Target, a DUF3037 domain-containing protein from Spirosoma: MSSNYAGIQHILDDLDKNSFISQYDVLKYEHTTVKFQLRLQIKFIDQSVLFTNEYIGSTIRKYAFHWQQFDNQSIIRWDNAPHFPKLSSFPHHKHDYRQALEIVTDSVDISLVEVLTYIHNQLTNL

Starting antibody Fv, with heavy (HC) and light (LC) variable domains: VH: QVQLVESGGGVVQPGRSLRLSCAASGFTFSNYIMHWVRQTTGKGLEWVAIIGVDGFIKYYADSVKGRLTISRDNSKNTLYLQMNSLRVEDTALYYCARMVIYEEIGGVGWDIWGQGTMVTVSS VL: DIQMTQSPSTLSASVGDRVTITCRASQSIKSKLAWYQQKPGKAPNLLIYKASNLQSGVPSRFSGSGSGTEFTLTISSLQPDDFATYYCQQQYNLYTFGQGTRVEIK

Predicted starting complex, target first:
């Protein structure tokens, strides 16, 4: 099993080098023998903000990645809270707020890097 | 040639509305984050609003929030600024500007600006 | 809000002079700064991005330096085409322009 928290220093270095990130703050970081937790606030060059919360215990990974406008208007949320058992990707899902009504769809077990790549592509319309 | 051309300015009374347009040509408009900026002799340059490439992400300066609305129609290569409940303080020359992202080195710059369209709000 | 203060507000200089314009941020903006030139009746024109990088097509007599709170635009040998107003712009938290520096012919 590859561990994302084994590269915590690389995560911060990658944020520092990312030309699409204007600033970030580490809101919480804990790394013990039994858990890893990381909470970030990341602001992008378009002034949108990503709030991250990742928890890795011995048997489970929990996450929420919440992308929003500066005025707190939600854009997309990725999380794996077990609220949508009928999705084929359960417990993983994506909330899309960009339409008139919120849409909840399937999502992968998504990493911070994959979320950042998604947002990058949204900023450049590649 | 890469070009931005603003239009729709004019003289209006306080409380009225105007819609500004910015026509883009010579580049793929839908690939670029766009801005509105205004300029007065007294306050100089003031950022007004930003819009993402697909038109969803929008931010506004506090001074215009709730009154001005940025939008875009990528099929028409046109950026808009809907200006409602106009105040004397909104009197300015309004520019649209293209933002470029320097991926290799990092950072951003507003590399193409239009000529501006004048909005005068007076009783 | 991040305030940007330029100095001087007005500068009289002769062709061939070395011109230095400073821009001070009210808090650190790292290197998230651009410089623009504006001639009367024209839109601003991008000179420098990320504090020190020259935009394509800008003459090499222009240079930018600084990080954190203190930034400098330098024109090594002023040319007739350089009489204009210069603005710095922070891009760290939203966007704020300095009040401008007008470079006039002596």
């Amino acid at each position: 099993m590859s561990s994302n928290y084994a590269g915590i220093q690389h995560i911060l270095d990658d944020l520092d080098k990312n030309s699409f990130i204007s600033q970030y703050d580490v809101l919480k970081y804990e790394h013990t023998t039994v858990k890893f937790q990381l909470r970030l606030q990341i602001k992008f060059i378009d002034q949108s903000v990503l709030f991250t919360n990742e928890y890795i215990g011995s048997t489970i990974r929990k996450y929420a990645f919440h992308w929003q406008q500066f005025d707190n208007q939600s854009i997309i949320r990725w999380d794996n809270a077990p609220h949508f058992p009928k999705l084929s990707s359960f417990p993983h899902h994506k909330h899309d707020y960009r339409q008139a009504l919120e849409i909840v769809t399937d999502s992968v077990d998504i990493s911070l890097v994959e979320v950042l790549t998604y947002i990058h592509n949204q900023l450049t319309n590649l | 040639q890469v070009q931005l051309v603003e239009s729709g300015g004019g003289v209006v009374q306080p409380g009225r509305s105007l819609r500004l347009s910015c026509a883009a040509s010579g580049f793929t408009f839908s690939n670029y984050i766009m801005h509105w900026v205004r300029q007065t002799t007294g306050k100089g340059l003031e950022w007004v609003a930003i819009i993402g490439v697909d038109g969803f992400i929008k931010y506004y300066a506090d001074s215009v929030k709730g009154r001005l609305t940025i939008s875009r129609d990528n099929s028409k290569n046109t950026l808009y600024l809907q200006m409602n409940s106009l105040r004397v303080e909104d009197t300015a020359l309004y520019y649209c500007a293209r933002m470029v992202i320097y991926e290799e080195i990092g950072g951003v710059g507003w590399d193409i600006w239009g000529q501006g369209t004048m909005v005068t709000v007076s009783s | 809000d991040i305030q940007m203060t330029q100095s001087p507000s007005t500068l009289s200089a002769s062709v061939g002079d070395r011109v230095t314009i400073t821009c001070r941020a009210s808090q650190s903006i790292k290197s998230k700064l651009a410089w623009y030139q504006q001639k009367p009746g024209k839109a601003p024109n991008l000179l420098i991005y990320k504090a020190s990088n020259l935009q394509s097509g800008v003459p090499s007599r222009f240079s930018g330096s600084g990080s954190g709170t203190e930034f400098t635009l330098t024109i090594s040998s002023l040319q007739p085409d350089d009489f204009a107003t210069y603005y710095c712009q922070q891009q760290y938290n939203l966007y704020t322009f300095g009040q401008g520096t007008r470079v006039e012919i002596k």

Numbering is sequential along each chain, not by an antibody scheme, and residues without an HC or LC label belong to the target. All structures and binding outcomes here were computed; none was measured in an assay.

The site spanned loops, strands and the end of a helix. CDR-H2 lay against the target's Asp46, Trp67, Phe70, Ile75 and Arg98 and reached Leu123 and Asn125 near its C-terminus, where CDR-H1 also made contact. CDR-H3 covered the hydrophobic loop residues Phe20 and Ile45. The light chain met a more polar stretch that included Ser22, Gln23, Lys43 and Gln47. Each step mutated the working design, the best so far, and was compared with it.

## Step 1: HC Y59F and LC Y92R

HC Tyr59, in CDR-H2, rested against target Phe70, while LC Tyr92, in CDR-L3, packed against Gln23 and hydrogen-bonded to it. Replacing them with phenylalanine and arginine was predicted to be deleterious, and the starting antibody remained the working design.

The variant could not be placed reliably on the target. One mutation removed a hydroxyl and the other exchanged a ring for a flexible, charged chain, but this step could not separate their effects.

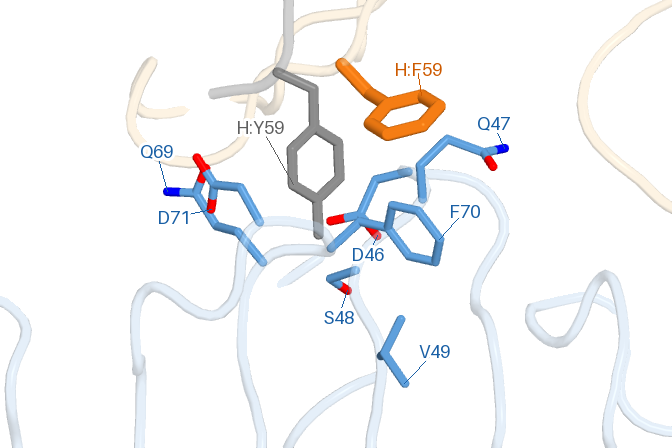
HC Y59F near target Asp46, Gln47 and Phe70, with the old side chain in gray, the new one in orange and target residues in blue. Here and below, any dashes link polar atoms that lie close in one sampled model; the text follows the consensus of the predictions, so the two can differ.

## Step 2: HC D54E and LC Y95S

HC Asp54, in CDR-H2, only grazed target Gln122. LC Tyr95, in CDR-L3, hydrogen-bonded to the backbone of Ile45 and leaned on Gln47. With glutamate and serine in their places, predicted binding was greatly reduced, and both were discarded.

No dependable binding geometry emerged. Serine keeps a hydroxyl but is probably too short to reach the same backbone, which made Y95S the likelier cause, although it was not tested alone.

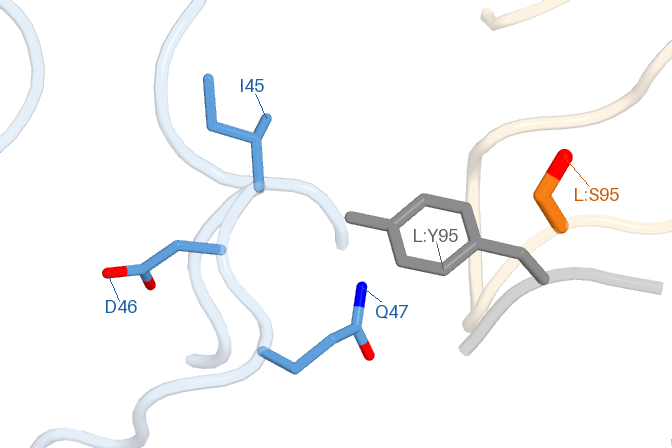
LC Y95S beside target Ile45, Asp46 and Gln47.

## Step 3: HC Y59L and LC N93P

Leucine replaced the HC Tyr59 ring next to target Phe70, and proline replaced LC Asn93, a CDR-L3 residue hydrogen-bonded to Lys43. The variant was a much poorer predicted binder and was dropped.

Its position on the target was uncertain. Proline cannot make asparagine's side-chain hydrogen bond and constrains the backbone, while leucine lacks a flat aromatic face. Either change could have been responsible.

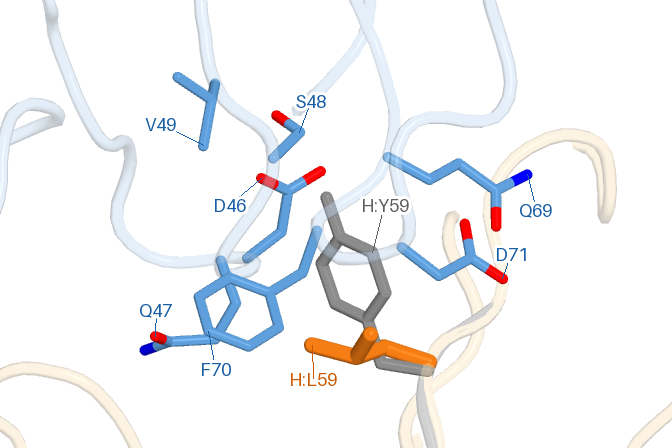
HC Y59L, laid onto the earlier design's pose, near target Asp46, Gln47 and Phe70.

## Step 4: LC Y92R

Arginine alone was introduced in place of LC Tyr92, the packing and hydrogen-bonding partner of target Gln23. This variant was predicted to bind worse, so the tyrosine stayed.

Without a trustworthy model of the complex, the cause was unclear. The step did show that Y92R was harmful by itself in the starting antibody, so the loss in step 1 need not have come from HC Y59F.

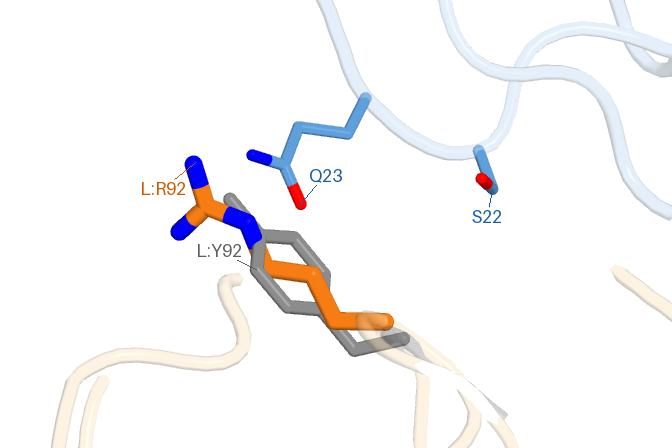
LC Y92R next to target Ser22 and Gln23.

## Step 5: HC Y59H and HC I101V

HC Tyr59, beside target Phe70, became histidine. HC Ile101, which sat against Phe20 and Ile45 from CDR-H3, was shortened to valine. Predicted binding was improved, and the pair entered the working design.

HC His59 kept the Phe70 contact and added Gln47, whereas HC Val101 held on to Phe20 but left Ile45. Nearby, HC Ile57 now touched Ser48, and the HC Lys58 backbone hydrogen-bonded to Gln69. A smaller, polar ring may have let CDR-H2 settle closer, though the credit could not be divided between the mutations.

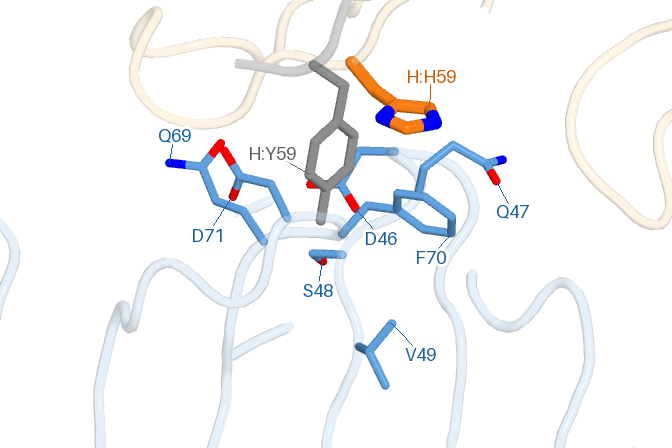
HC Y59H among target Asp46, Gln47, Ser48, Gln69 and Phe70.

## Step 6: HC N31R

HC Asn31, in CDR-H1, lightly brushed target Thr124 and Asn125. Its mutation to arginine was predicted to be beneficial and was carried forward.

HC Arg31 made only a glancing contact with Thr124, so direct contacts did not explain the gain. A longer-range attraction to the target's nearby C-terminal carboxylate was one possibility.

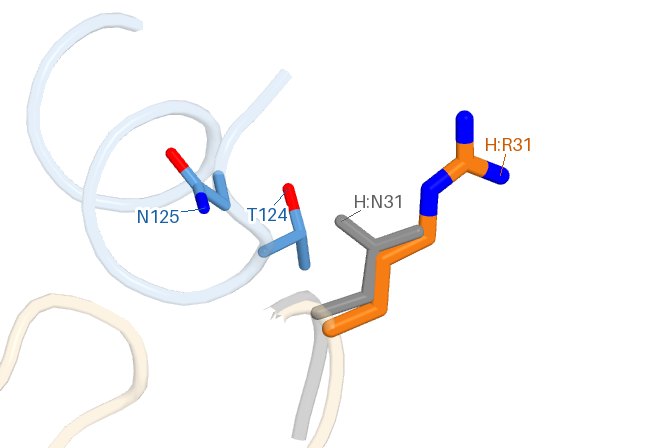
HC N31R near target Thr124 and Asn125.

## Step 7: LC Y92T

In the working design, LC Tyr92 still lay against target Gln23, though no longer with a hydrogen bond. Changing it to threonine left predicted binding essentially unchanged, and the mutation was not adopted.

LC Thr92 also packed against Gln23. A small side chain apparently could supply this contact as well as a ring.

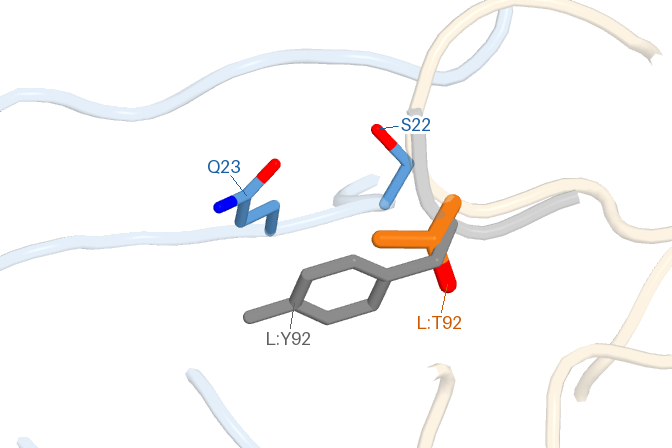
LC Y92T beside target Ser22 and Gln23.

## Step 8: HC F56Y

HC Phe56, in CDR-H2, contacted target Gln69, Ile75 and Arg98. Adding a hydroxyl to make tyrosine was predicted to be neutral, so phenylalanine was retained.

HC Tyr56 stayed against Ile75 and Arg98 but no longer packed with Gln69. The shared ring probably did the useful work, and the hydroxyl found no partner.

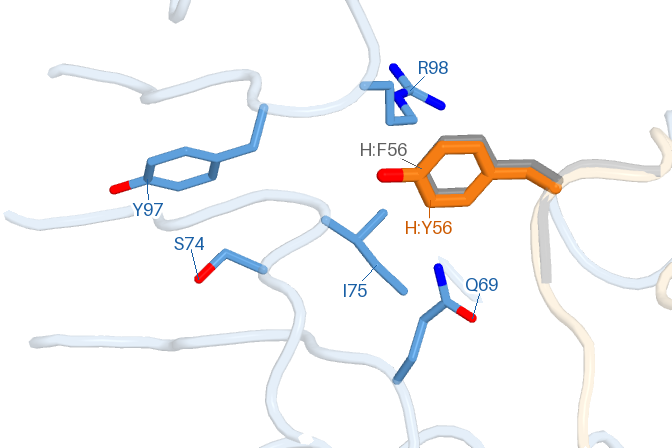
HC F56Y with target Gln69, Ile75 and Arg98.

## Step 9: LC S31D

LC Ser31, in CDR-L1, had no consistent contact with the target and was mutated to aspartate. The variant was predicted to bind about as well as the working design, which stayed as it was.

LC Asp31 did not engage the target either. LC Tyr92 regained its hydrogen bond to Gln23 while LC Lys32 lost one to the Ile21 backbone, changes that may have offset each other.

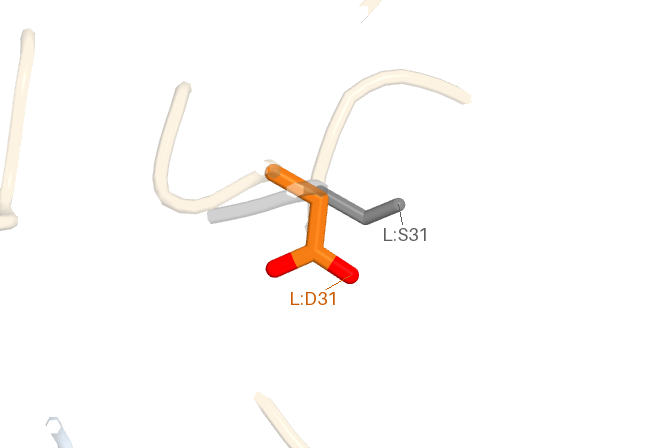
LC S31D, with no target residue close enough to be drawn.

## Step 10: HC V53T, HC E103L and LC L94F

HC Val53, in CDR-H2, nestled against target Leu123 and Asn125. HC Glu103, in CDR-H3, lay on Phe20 and hydrogen-bonded to Ser19 through its backbone. LC Leu94, in CDR-L3, touched Gln47. The combination of threonine, leucine and phenylalanine was predicted to be strongly deleterious and was rejected.

No convincing complex was obtained. A hydroxyl beside Leu123, a lost charge in CDR-H3 and extra bulk against Gln47 were all plausible causes.

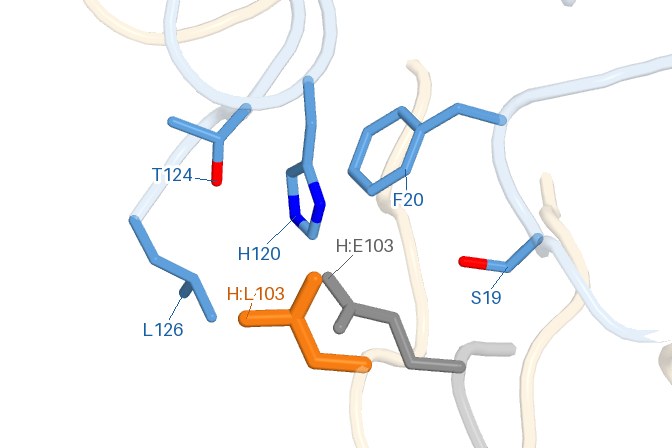
HC E103L near target Ser19, Phe20, Thr124 and Leu126.

## Step 11: HC V101T

HC Val101, which in the working design touched target Ser19 and Phe20, became threonine, a residue of similar shape with a hydroxyl in place of a methyl. Predicted binding was reduced, and valine was kept.

HC Thr101 still met Phe20 but lost Ser19 and formed no hydrogen bond to the target. Burying a polar group against an aromatic ring probably cost water contacts that the interface did not replace.

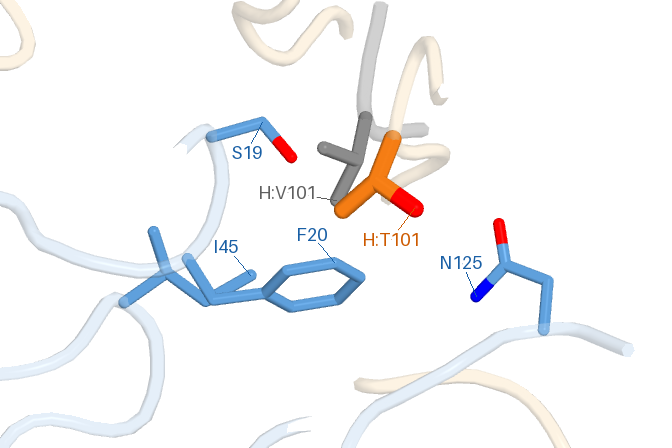
HC V101T with target Ser19, Phe20 and Ile45.

## Step 12: HC V53P, HC G106L and LC Y92R

Proline replaced HC Val53 against target Leu123 and Asn125. Leucine replaced HC Gly106, a CDR-H3 residue that skimmed Ser19, and arginine replaced LC Tyr92 against Gln23. Together they were predicted to be neutral, and none was kept.

HC Pro53 preserved valine's contacts, and the HC Leu106 backbone hydrogen-bonded to Ser19. LC Arg92 packed against Gln23 and made a backbone hydrogen bond to Ser22, while HC Glu103 lost its packing with Phe20. The arginine that hurt in step 4 was tolerated here, suggesting that earlier gains or its companion mutations had compensated.

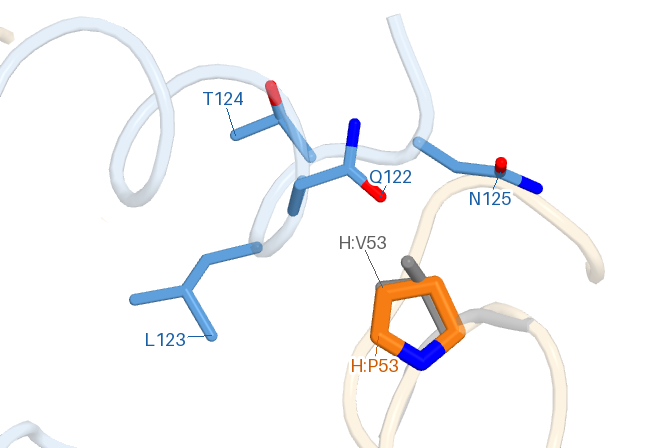
HC V53P beside target Leu123, Thr124 and Asn125.

## Step 13: LC L94S

LC Leu94, lying against target Gln47, was reduced to serine. The result was a better predicted binder and became the working design.

LC Ser94 scarcely touched Gln47, but the LC Tyr92 backbone gained a hydrogen bond to Ser22. Removing a bulky hydrophobic group from this polar surface may have let CDR-L3 seat more comfortably. Losing a contact is not always a cost.

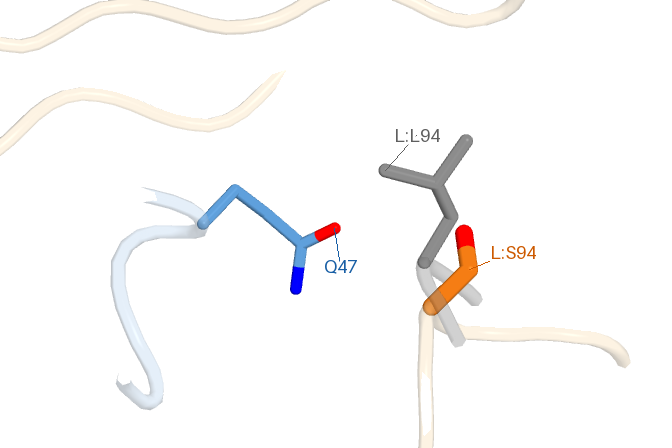
LC L94S next to target Gln47.

## Step 14: HC D54N, HC W110L and LC Y92T

Neither HC Asp54 nor HC Trp110, in CDR-H3, made persistent contact with the target at this point. LC Tyr92 packed against Gln23, with its backbone bonded to Ser22. With asparagine, leucine and threonine in these positions, the antibody was predicted to bind better, and all three were carried forward.

HC Asn54 hydrogen-bonded to Asn125, and HC Leu110 stayed clear of the target. LC Thr92 kept tyrosine's contacts and added a backbone hydrogen bond to Gln47. HC Ile33 also packed against Asp46, and LC Tyr95 against Gln47. Because Y92T had been neutral in step 7, the gain may have come from the HC mutations or from the changed context, including LC Ser94.

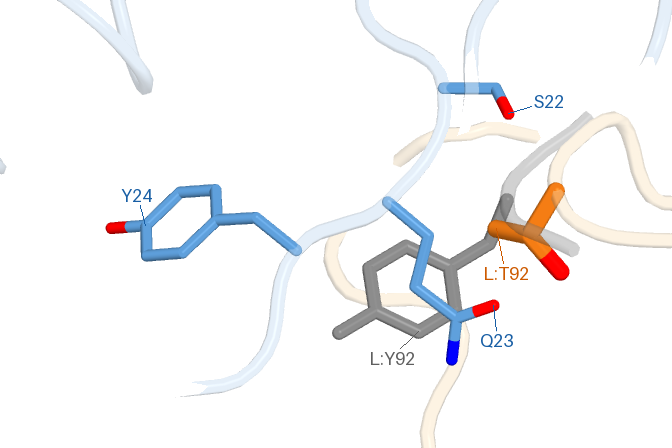
LC Y92T with target Ser22, Gln23 and Tyr24.

## Step 15: HC F56Y

HC Phe56 now made a backbone hydrogen bond to target Gln69 besides resting on Ile75 and Arg98. Tyrosine in this setting made no appreciable difference to predicted binding and was not adopted.

HC Tyr56 reproduced those contacts, although HC Asn54 lost its bond to Asn125 and HC Ile57 its contact with Gln69. The hydroxyl again seemed to offer nothing, and the HC Asn54 bond was apparently not essential.

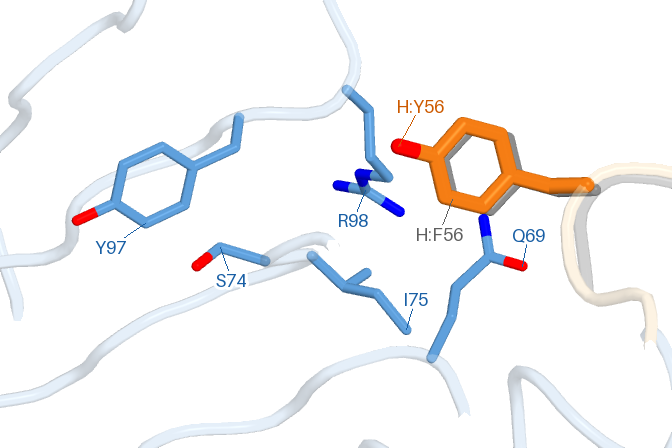
HC F56Y near target Gln69, Ile75 and Arg98.

## Step 16: HC R31E, HC F56M and HC I57L

HC Arg31, in faint contact with target Thr124 and Leu126, became glutamate. HC Phe56, against Ile75 and Arg98 and backbone-bonded to Gln69, became methionine. HC Ile57, which touched Asp46, Ser48, Gln69 and Ile75, became leucine. The variant was predicted to bind far worse and was set aside.

HC Glu31 only grazed Asn125, and HC Met56 kept just a marginal contact with Arg98. HC Leu57 traded Ser48 for Trp67. HC Ile33 and HC Ile50 both lost Asp46, and HC Asn54 lost Asn125. Removing the ring may have loosened CDR-H2, but the charge reversal and altered branching could also have contributed.

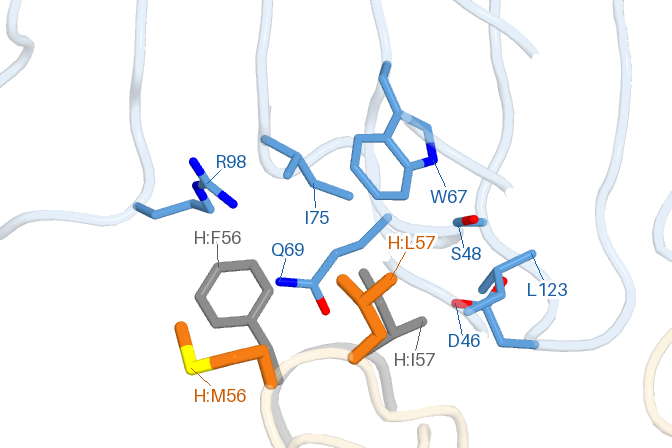
HC I57L and HC F56M among target Asp46, Ser48, Trp67, Gln69, Ile75 and Arg98.

## The resulting design

The best design overall came from step 14 and carried HC N31R, D54N, Y59H, I101V and W110L with LC Y92T and L94S. It was a far better predicted binder than the starting antibody, with a confidently modelled interface.

Final sequence: VH: QVQLVESGGGVVQPGRSLRLSCAASGFTFSRYIMHWVRQTTGKGLEWVAIIGVNGFIKHYADSVKGRLTISRDNSKNTLYLQMNSLRVEDTALYYCARMVVYEEIGGVGLDIWGQGTMVTVSS VL: DIQMTQSPSTLSASVGDRVTITCRASQSIKSKLAWYQQKPGKAPNLLIYKASNLQSGVPSRFSGSGSGTEFTLTISSLQPDDFATYYCQQQTNSYTFGQGTRVEIK

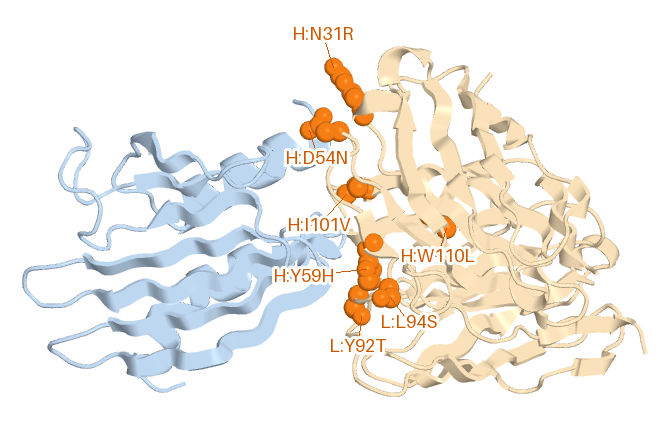
The final complex, with the target in pale blue, the antibody in pale orange and the side chains that differ from the start as orange spheres.

For this target, the predictions favor a closely packed CDR-H2. It had an aromatic ring at HC 56 against Ile75 and Arg98, HC Ile50 and HC Ile57 around Asp46, and a small nonpolar residue at HC 53 against Leu123. HC His59 lay between Gln47 and Phe70, though its benefit was never isolated. In CDR-H3, the predictions favor a nonpolar side chain at HC 101 against Phe20, with HC Met99 and HC Val108 covering Ile45. At the edge, arginine was preferred to asparagine at HC 31, for reasons the contacts left open.

On the light chain, the predictions favor polar partners: LC Asn93 for Lys43, LC Tyr95 for the Ile45 backbone and a small serine at LC 94 beside Gln47, with threonine sufficient at LC 92. LC Lys32 bonded to the Ile21 backbone, and LC Lys30 formed a salt bridge with Asp16.

The clearest things to avoid are a hydroxyl at HC 101 and, in the starting context, arginine at LC 92. Serine at LC 95, proline at LC 93, phenylalanine at LC 94 and loss of the HC 56 ring also warrant caution, although their large predicted penalties all came in combination with other mutations.